Side-chain requirements for a nanobody against TsaE

The site considered here, on the tRNA threonylcarbamoyladenosine biosynthesis protein TsaE from Fibrobacterota, poses a problem of mixed chemistry. It consists mostly of loops, in which nonpolar side chains lie among charged groups and exposed backbone. A binder must cover the nonpolar surface while compensating the polar groups that it separates from water.

The target sequence is: MVTITHSVEETRELGARFASEVKPGDVYALEGDLGAGKTEFVRGFSEALGADAPVKSPSFSIINIYSTSKFPVYHFDFYRLNDPSELSEIGFYEYLSSDGVCLIEWGTMFPDVLPENTRVIRFEDEGGDKRRIEYPQ

The starting binder, a nanobody of 118 residues, is: QVQLQESGGGLVQAGGSLRLSCAASGSDVSDAVMGWYRQAPGKEREFVAAIASSGTTKYADSVKGRFTISRDNAKNTVYLQMNSLKPEDTAVYYCAVVELDYVLKAYWGQGTQVTVSS

Structure prediction before any mutation:
Amino acid sequence: MVTITHSVEETRELGARFASEVKPGDVYALEGDLGAGKTEFVRGFSEALGADAPVKSPSFSIINIYSTSKFPVYHFDFYRLNDPSELSEIGFYEYLSSDGVCLIEWGTMFPDVLPENTRVIRFEDEGGDKRRIEYPQ
Amino acid sequence: QVQLQESGGGLVQAGGSLRLSCAASGSDVSDAVMGWYRQAPGKEREFVAAIASSGTTKYADSVKGRFTISRDNAKNTVYLQMNSLKPEDTAVYYCAVVELDYVLKAYWGQGTQVTVSS
């Protein structure tokens, strides 16, 4: 499936649509370059669930946790990781097995640590505010 | 089902170069995210480089500026050009399909040995 968004607001609206269909325990890998819309998607997703905290990229913290009215959103970024053993140190597998939802930027980097058949959302910057977002049916 | 065959490994002196190839058969991988990984004895497999169907690339910090991942979709093949090789680069190198049809599903090659002597 492909959606073209023409503004930050449209990208957030797509995130909100995913939030309306998501189930506790779901895992998504988010792929795309910096500025391709991943964080705005997560913002729309988390806001639709009633998150009270500002969403930002977890590139340096590896994980940000957003409390919501339904279940927590665990927002990861694997970009800086060199070794999957770092994930054990931050308790990643406990979050992965919980009733929260995991949104993992660059999650394909260590495919062995994610559930088989984890769904992937691809983000591509098409210039200006235009983004191409591709996802499974 | 996709099958991956790596080639191009071998023994090389520090500072030298090698080019690894990964030929895919059984499925077209032009839409896949492809990657190179490596495993030294007694260590976990670590990420080296990945290339998306769009051509977007990502590299581990330890190889940036020295290694280049590329793909030739007409040949259903992915490459890893390795320059300025160091003894620390010694490992078995694995090619992988890491995402196909927007689903994470790893398919691994059998690996090719790269040995860098000082």

Residues are numbered sequentially along each chain, not by an antibody convention. All structures and outcomes below come from computation, with none measured in the laboratory. Each trial is compared with the parent, the best design up to that point.

The first trial, V98T in CDR3, is computed to be favorable. Valine rests against the target's Pro111, and threonine keeps that contact while forming a hydrogen bond to the backbone of target Thr108. The binder's Glu99 also comes to lie against that target threonine. Since valine and threonine are nearly the same shape, the gain probably comes from giving a backbone group a polar partner without adding bulk. This design becomes the parent.

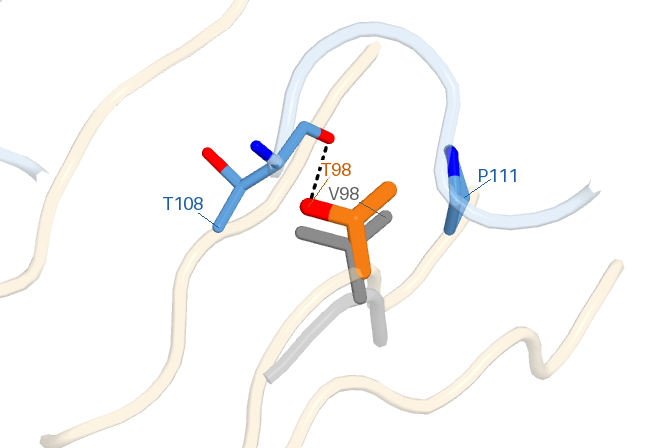
V98T beside target Thr108 and Pro111, with the old side chain in gray, the new one in orange and target residues in blue. Only one of the repeated predictions is pictured each time, with dashes for its possible hydrogen bonds; the text goes by what most predictions agree on, which may be fewer bonds.

Y59N, in CDR2, is expected to hurt considerably. The tyrosine has no stable contact with the target, and the asparagine only grazes target Asn82. Elsewhere, binder Lys58 loses its packing on target Trp106, while binder Val33 settles against target Thr108. These small changes do not readily explain so large a penalty, and the parent is kept.

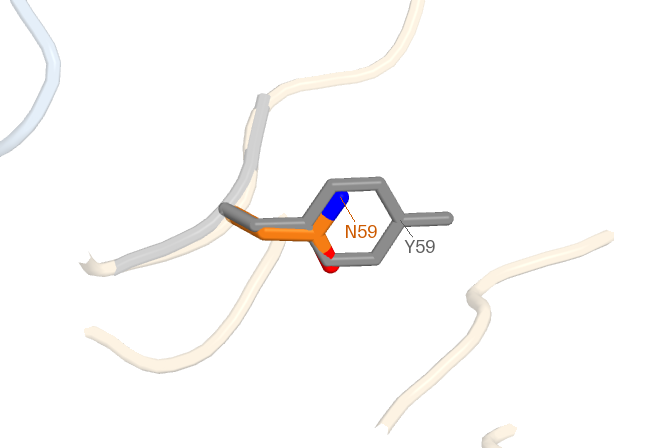
Y59N, with the old binder superimposed on the new pose and no target residue near enough to draw.

The pair V33T+T56H is computed to be unfavorable. In CDR1, Val33 lightly brushes the target's Glu31 and Thr108, and threonine has similarly faint contact with target Thr108 and Met109. In CDR2, histidine preserves the packing of Thr56 on target Asp33 and also reaches target Trp106. The added contact does not yield a better design, and neither mutation is retained.

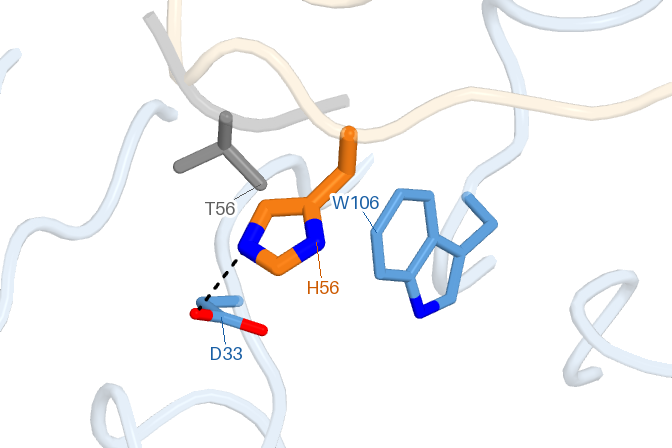
T56H with target Asp33 and Trp106.

Made alone, V33T is expected to hurt severely. The threonine merely skims target Thr108, so in this pose its hydroxyl may lose water without finding a partner. The milder penalty of the preceding pair suggests that His56 offsets some of the damage, although it is never tested separately. The parent keeps Val33.

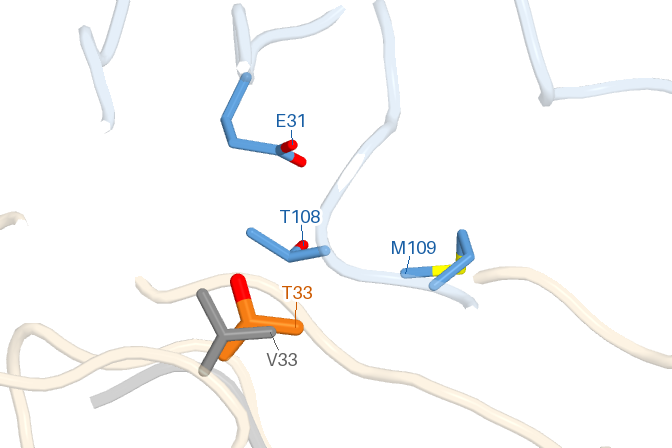
V33T near target Glu31, Thr108 and Met109.

Shortening a CDR3 side chain with E99D is computed to be strongly unfavorable. Glu99 forms a salt bridge with target Arg122 and lies against target Thr108 and Val120, close to the like charge of target Glu31. With aspartate, the complex cannot be modelled reliably, so its contacts are unknown. Charge alone is evidently insufficient, and the extra methylene of glutamate may be needed to reach the arginine. The mutation is discarded.

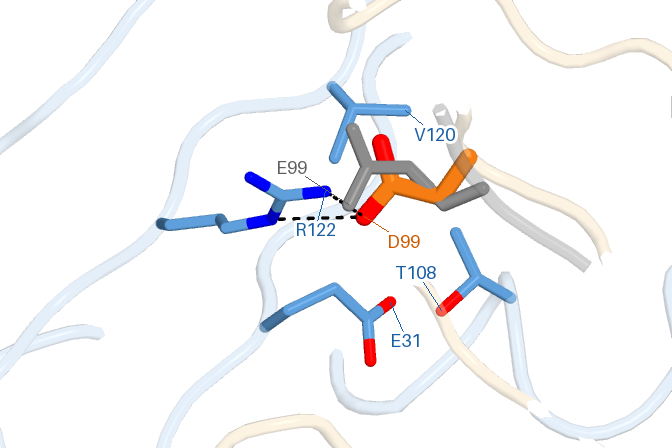
E99D with target Glu31, Thr108, Val120 and Arg122.

D31K+V33W, both in CDR1, is expected to help. Lys31 preserves the backbone hydrogen bond to target Arg122 and adds a salt bridge to target Glu134, which aspartate could not make. Where valine hardly reached the target, Trp33 hydrogen-bonds to its Glu31 and covers its Trp106, Thr108 and Met109, as suits a broad ring bearing an NH donor. The pose also shifts. In the binder's framework, Tyr37 gains packing on target Pro111 but loses its bond to the backbone of target Met109, Phe47 leaves that methionine for target Asn82 and Pro84, and Arg45 loses a salt bridge to target Asp112. Credit cannot be divided between the mutations from this trial, and both enter the parent.

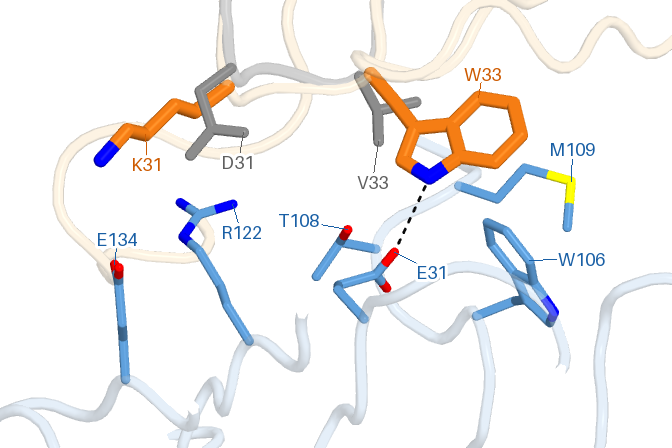
D31K+V33W among target Glu31, Trp106, Thr108, Met109, Arg122 and Glu134, with the old binder superimposed on the new pose.

In CDR2, K58A is computed to be highly unfavorable. The lysine donates hydrogen bonds to the backbone of target Tyr79 and Leu81 and lies along target Met109, whereas alanine retains only a trace of the methionine contact. The salt bridge from binder Glu99 to target Arg122 also disappears, and a new hydrogen bond from binder Asp61 to target Asn82 does not compensate. Lys58, which stays, probably anchors the wider pose by reaching into this target loop.

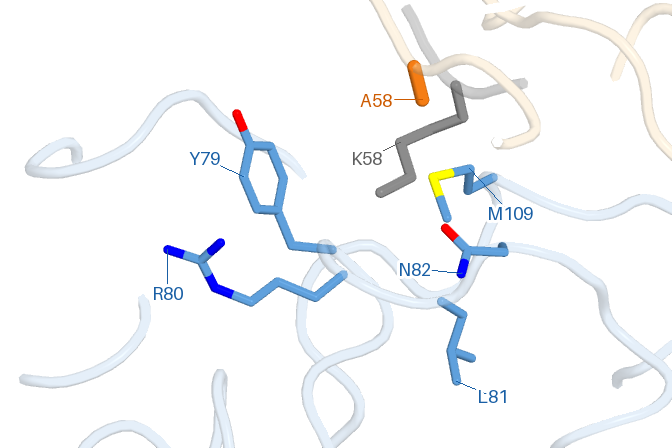
K58A beside target Tyr79, Arg80, Leu81, Asn82 and Met109.

The combination T98V+E99W is expected to hurt greatly. It removes both the hydroxyl that bonds to the backbone of target Thr108 and the carboxylate that pairs with target Arg122, and no dependable pose emerges. Lost polar pairing and the bulk of tryptophan are both plausible causes, but they cannot be separated here. The parent stands.

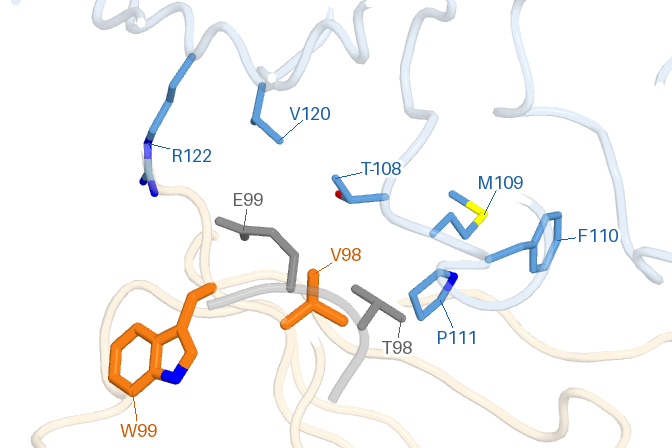
T98V+E99W with target Thr108, Met109, Phe110, Pro111, Val120 and Arg122.

L104M, in CDR3, is computed to be favorable. Leucine sits against the target's Thr108, Leu114 and Thr118, and methionine holds these contacts while extending to its Glu116 and Val120. Binder Ala96 also meets target Pro111. A longer, unbranched and flexible side chain seems to follow this surface more closely while remaining nonpolar. Met104 is carried forward.

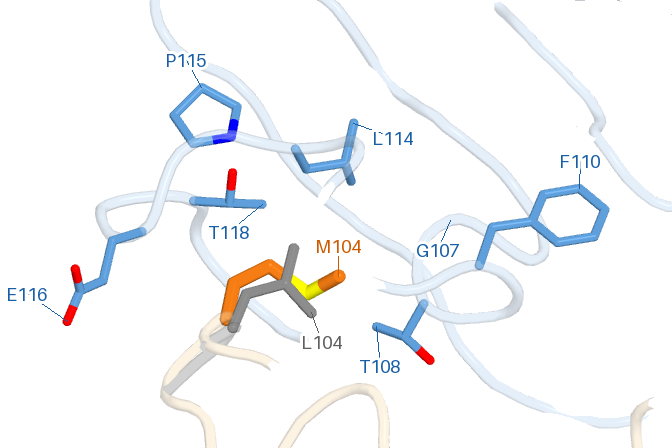
L104M among target residues including Thr108, Leu114, Glu116 and Thr118.

Farther along CDR3, A106V is expected to hurt. Either side chain touches target Pro111, so the larger one finds no new partner. Around it, binder Ala96 loses target Pro111 and binder Met104 loses target Glu116, although other contacts form, including a backbone hydrogen bond between binder Tyr102 and target Val120. The branched valine may displace a loop that already fits, and alanine is retained.

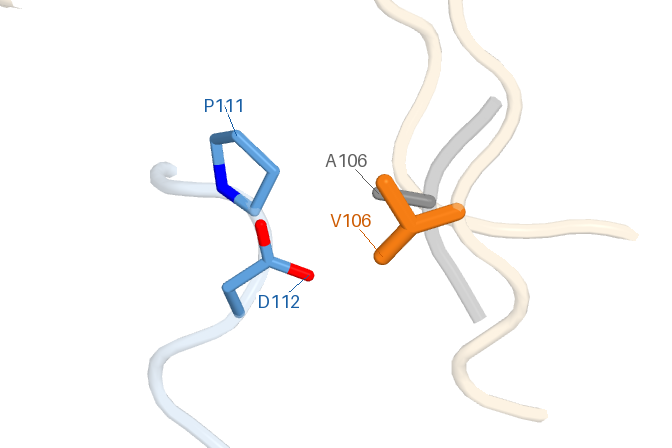
A106V next to target Pro111 and Asp112.

Repeated on the present parent, Y59N is computed to be roughly neutral. The tyrosine now just brushes target Asn82, the asparagine has no persistent contact, and binder Ala52 gains packing on target Trp106. The contrast with the earlier trial shows that a mutation's effect can depend on the surrounding sequence and pose. The parent is unchanged.

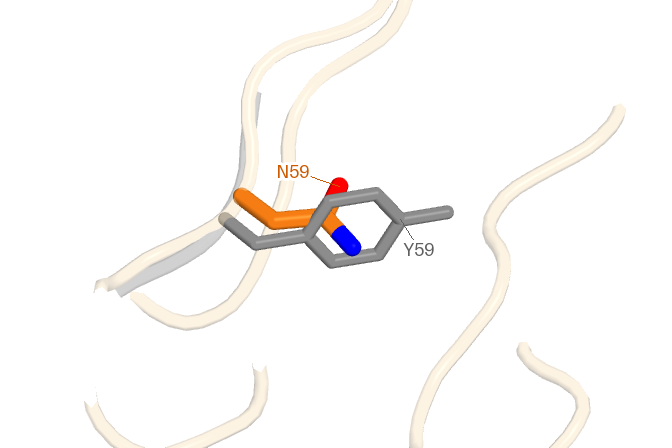
Y59N, with no target residue close enough to be shown.

W33T is expected to make little difference. The indole's hydrogen bond to target Glu31 and its broad packing give way to a hydrogen bond with target Thr108. Binder Lys31 loses its backbone bond to target Arg122, but the binder's Phe47, Ala52 and Asp61 gain contacts with target Asp83, Trp106 and Asn82, respectively. Threonine may be tolerated now because its hydroxyl has the partner it lacked earlier. Trp33 remains in the parent, although its ring is apparently dispensable.

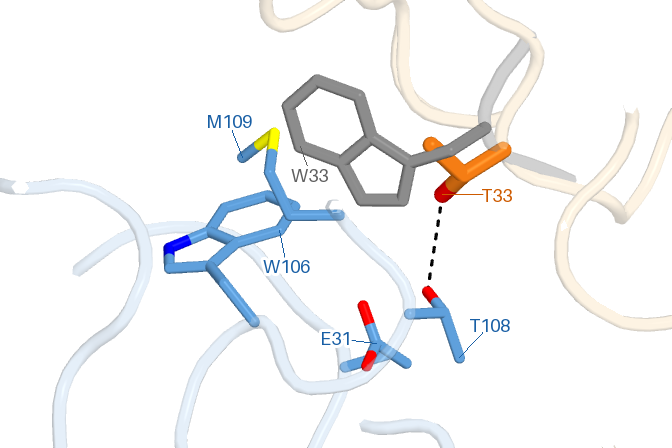
W33T with target Glu31, Trp106, Thr108 and Met109.

The CDR3 mutation K105R is likewise computed to be about neutral. Both residues lie against target Glu116, and arginine adds a salt bridge to it. Such a pair may gain little more than it costs to strip water from the charges. Lysine is kept.

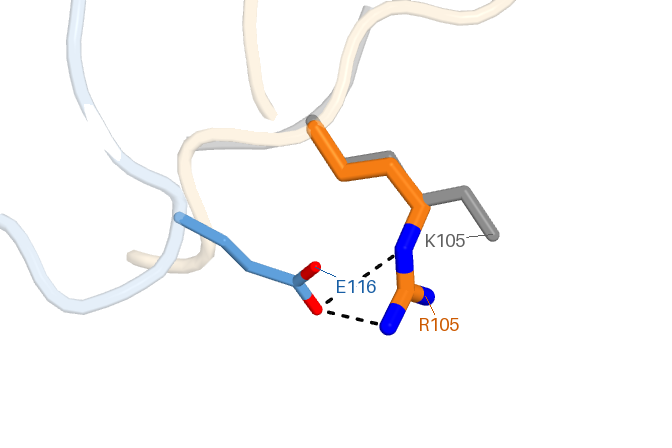
K105R beside target Glu116.

V103I is expected neither to help nor to hurt appreciably, and is not adopted. Valine and isoleucine at this CDR3 position both rest on target Glu116, and the additional carbon finds nothing new to cover.

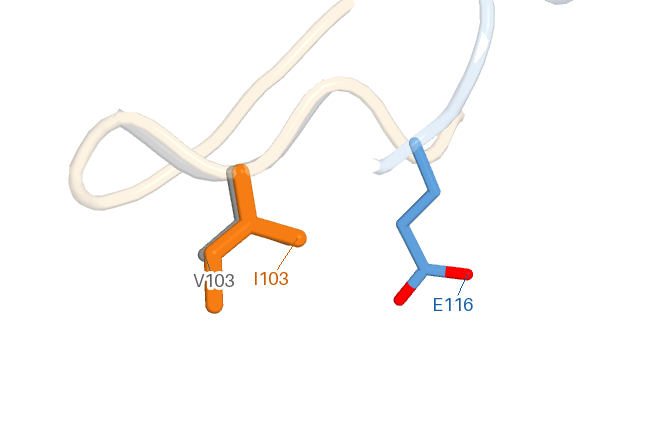
V103I beside target Glu116.

For Y102F, also in CDR3, the computed outcome is essentially unchanged. Phenylalanine keeps the ring's contacts with the target's Val120, Arg122, Glu134, Tyr135 and Pro136 but gives up the hydrogen bond to that glutamate. Binder Lys31 and Ala96 also lose their respective contacts with target Arg122 and Pro111. The ring therefore seems to matter more than its hydroxyl. The parent retains tyrosine.

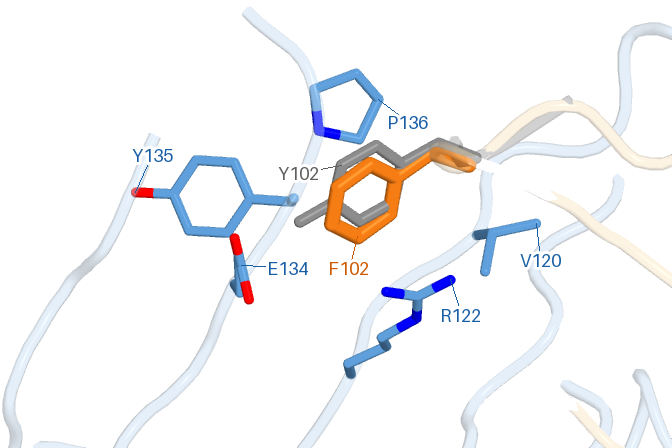
Y102F against target Val120, Arg122, Glu134, Tyr135 and Pro136.

The reversion T98V, on its own, is computed to be strongly unfavorable. Valine still touches target Thr108 and Pro111, but the backbone hydrogen bond and the contact with target Phe110 are gone. Binder Phe47 also withdraws from target Asp83 and Pro84, and a restored salt bridge from binder Arg45 to target Asp112 does not make up the loss. Together with the first trial, this supports a role for the hydroxyl in different backgrounds, and Thr98 stays.

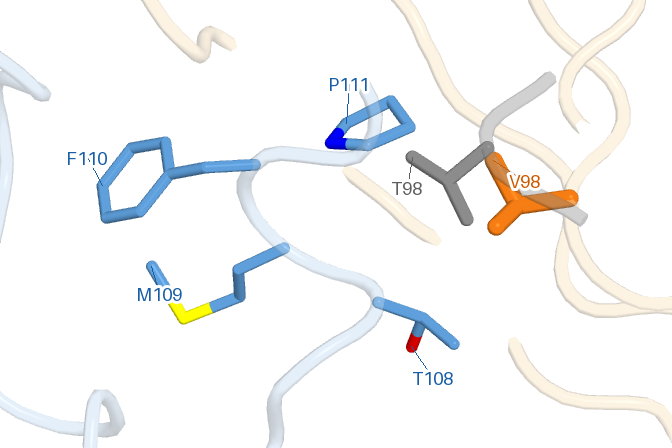
T98V beside target Thr108, Met109, Phe110 and Pro111.

W33T+L100G is expected to hurt substantially. Thr33 lies against target Thr108 and Met109 without the hydrogen bond it made as a single mutation. In CDR3, Leu100 has no lasting target contact and glycine scarcely reaches target Arg122, yet nearby binder Thr98 loses its bond to the target backbone and its packing on target Phe110. Because W33T alone is neutral, the damage points to L100G or to the combination. Glycine may loosen the loop that positions Thr98. Neither mutation is kept.

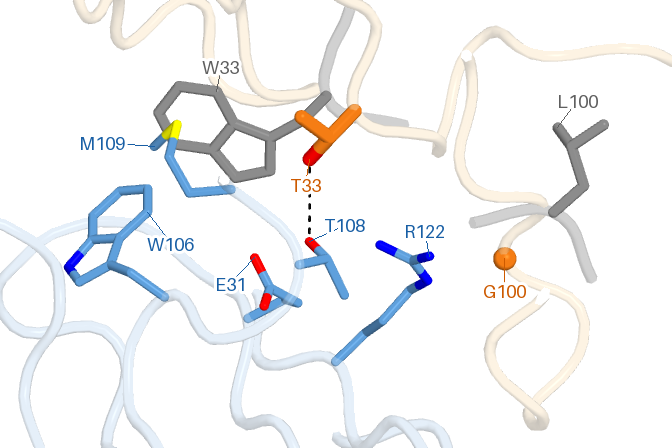
W33T+L100G with target Glu31, Trp106, Thr108, Met109 and Arg122.

The best design overall is thus D31K+V33W+V98T+L104M. It is computed to be far more favorable than the starting nanobody, and its interface is predicted with confidence.

Its sequence is: QVQLQESGGGLVQAGGSLRLSCAASGSDVSKAWMGWYRQAPGKEREFVAAIASSGTTKYADSVKGRFTISRDNAKNTVYLQMNSLKPEDTAVYYCAVTELDYVMKAYWGQGTQVTVSS

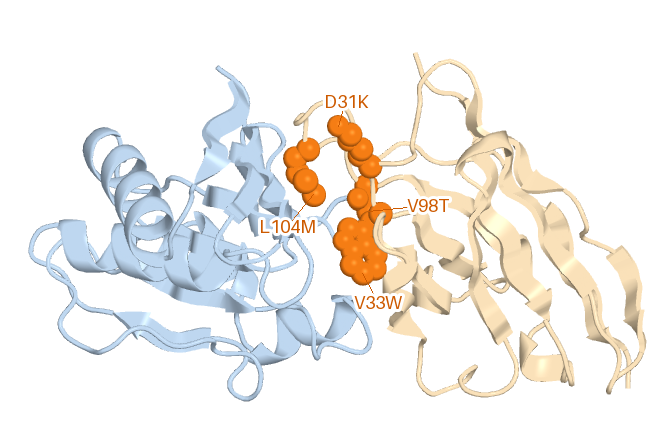
The whole final complex, with the target in pale blue, the binder in pale orange and the side chains that differ from the start as orange spheres.

The predictions favor a binder that meets the target's loop backbone with well-placed polar groups: threonine at position 98 for target Thr108, and lysine at 58 for target Tyr79 and Leu81. They also favor the full length of glutamate at 99 opposite target Arg122, and flexible methionine at 104 across target Leu114, Thr118 and Val120. Binder Lys31 and Trp33 are favored as a pair, although threonine can replace the tryptophan in the final background. Either tyrosine or phenylalanine serves at 102, and conservative changes at 103 and 105 offer no clear gain. The changes to avoid are shortening binder residues 58 or 99, removing the hydroxyl at 98, enlarging Ala106 beside target Pro111 and, probably, leaving a hydroxyl unpaired at 33 or placing glycine at 100.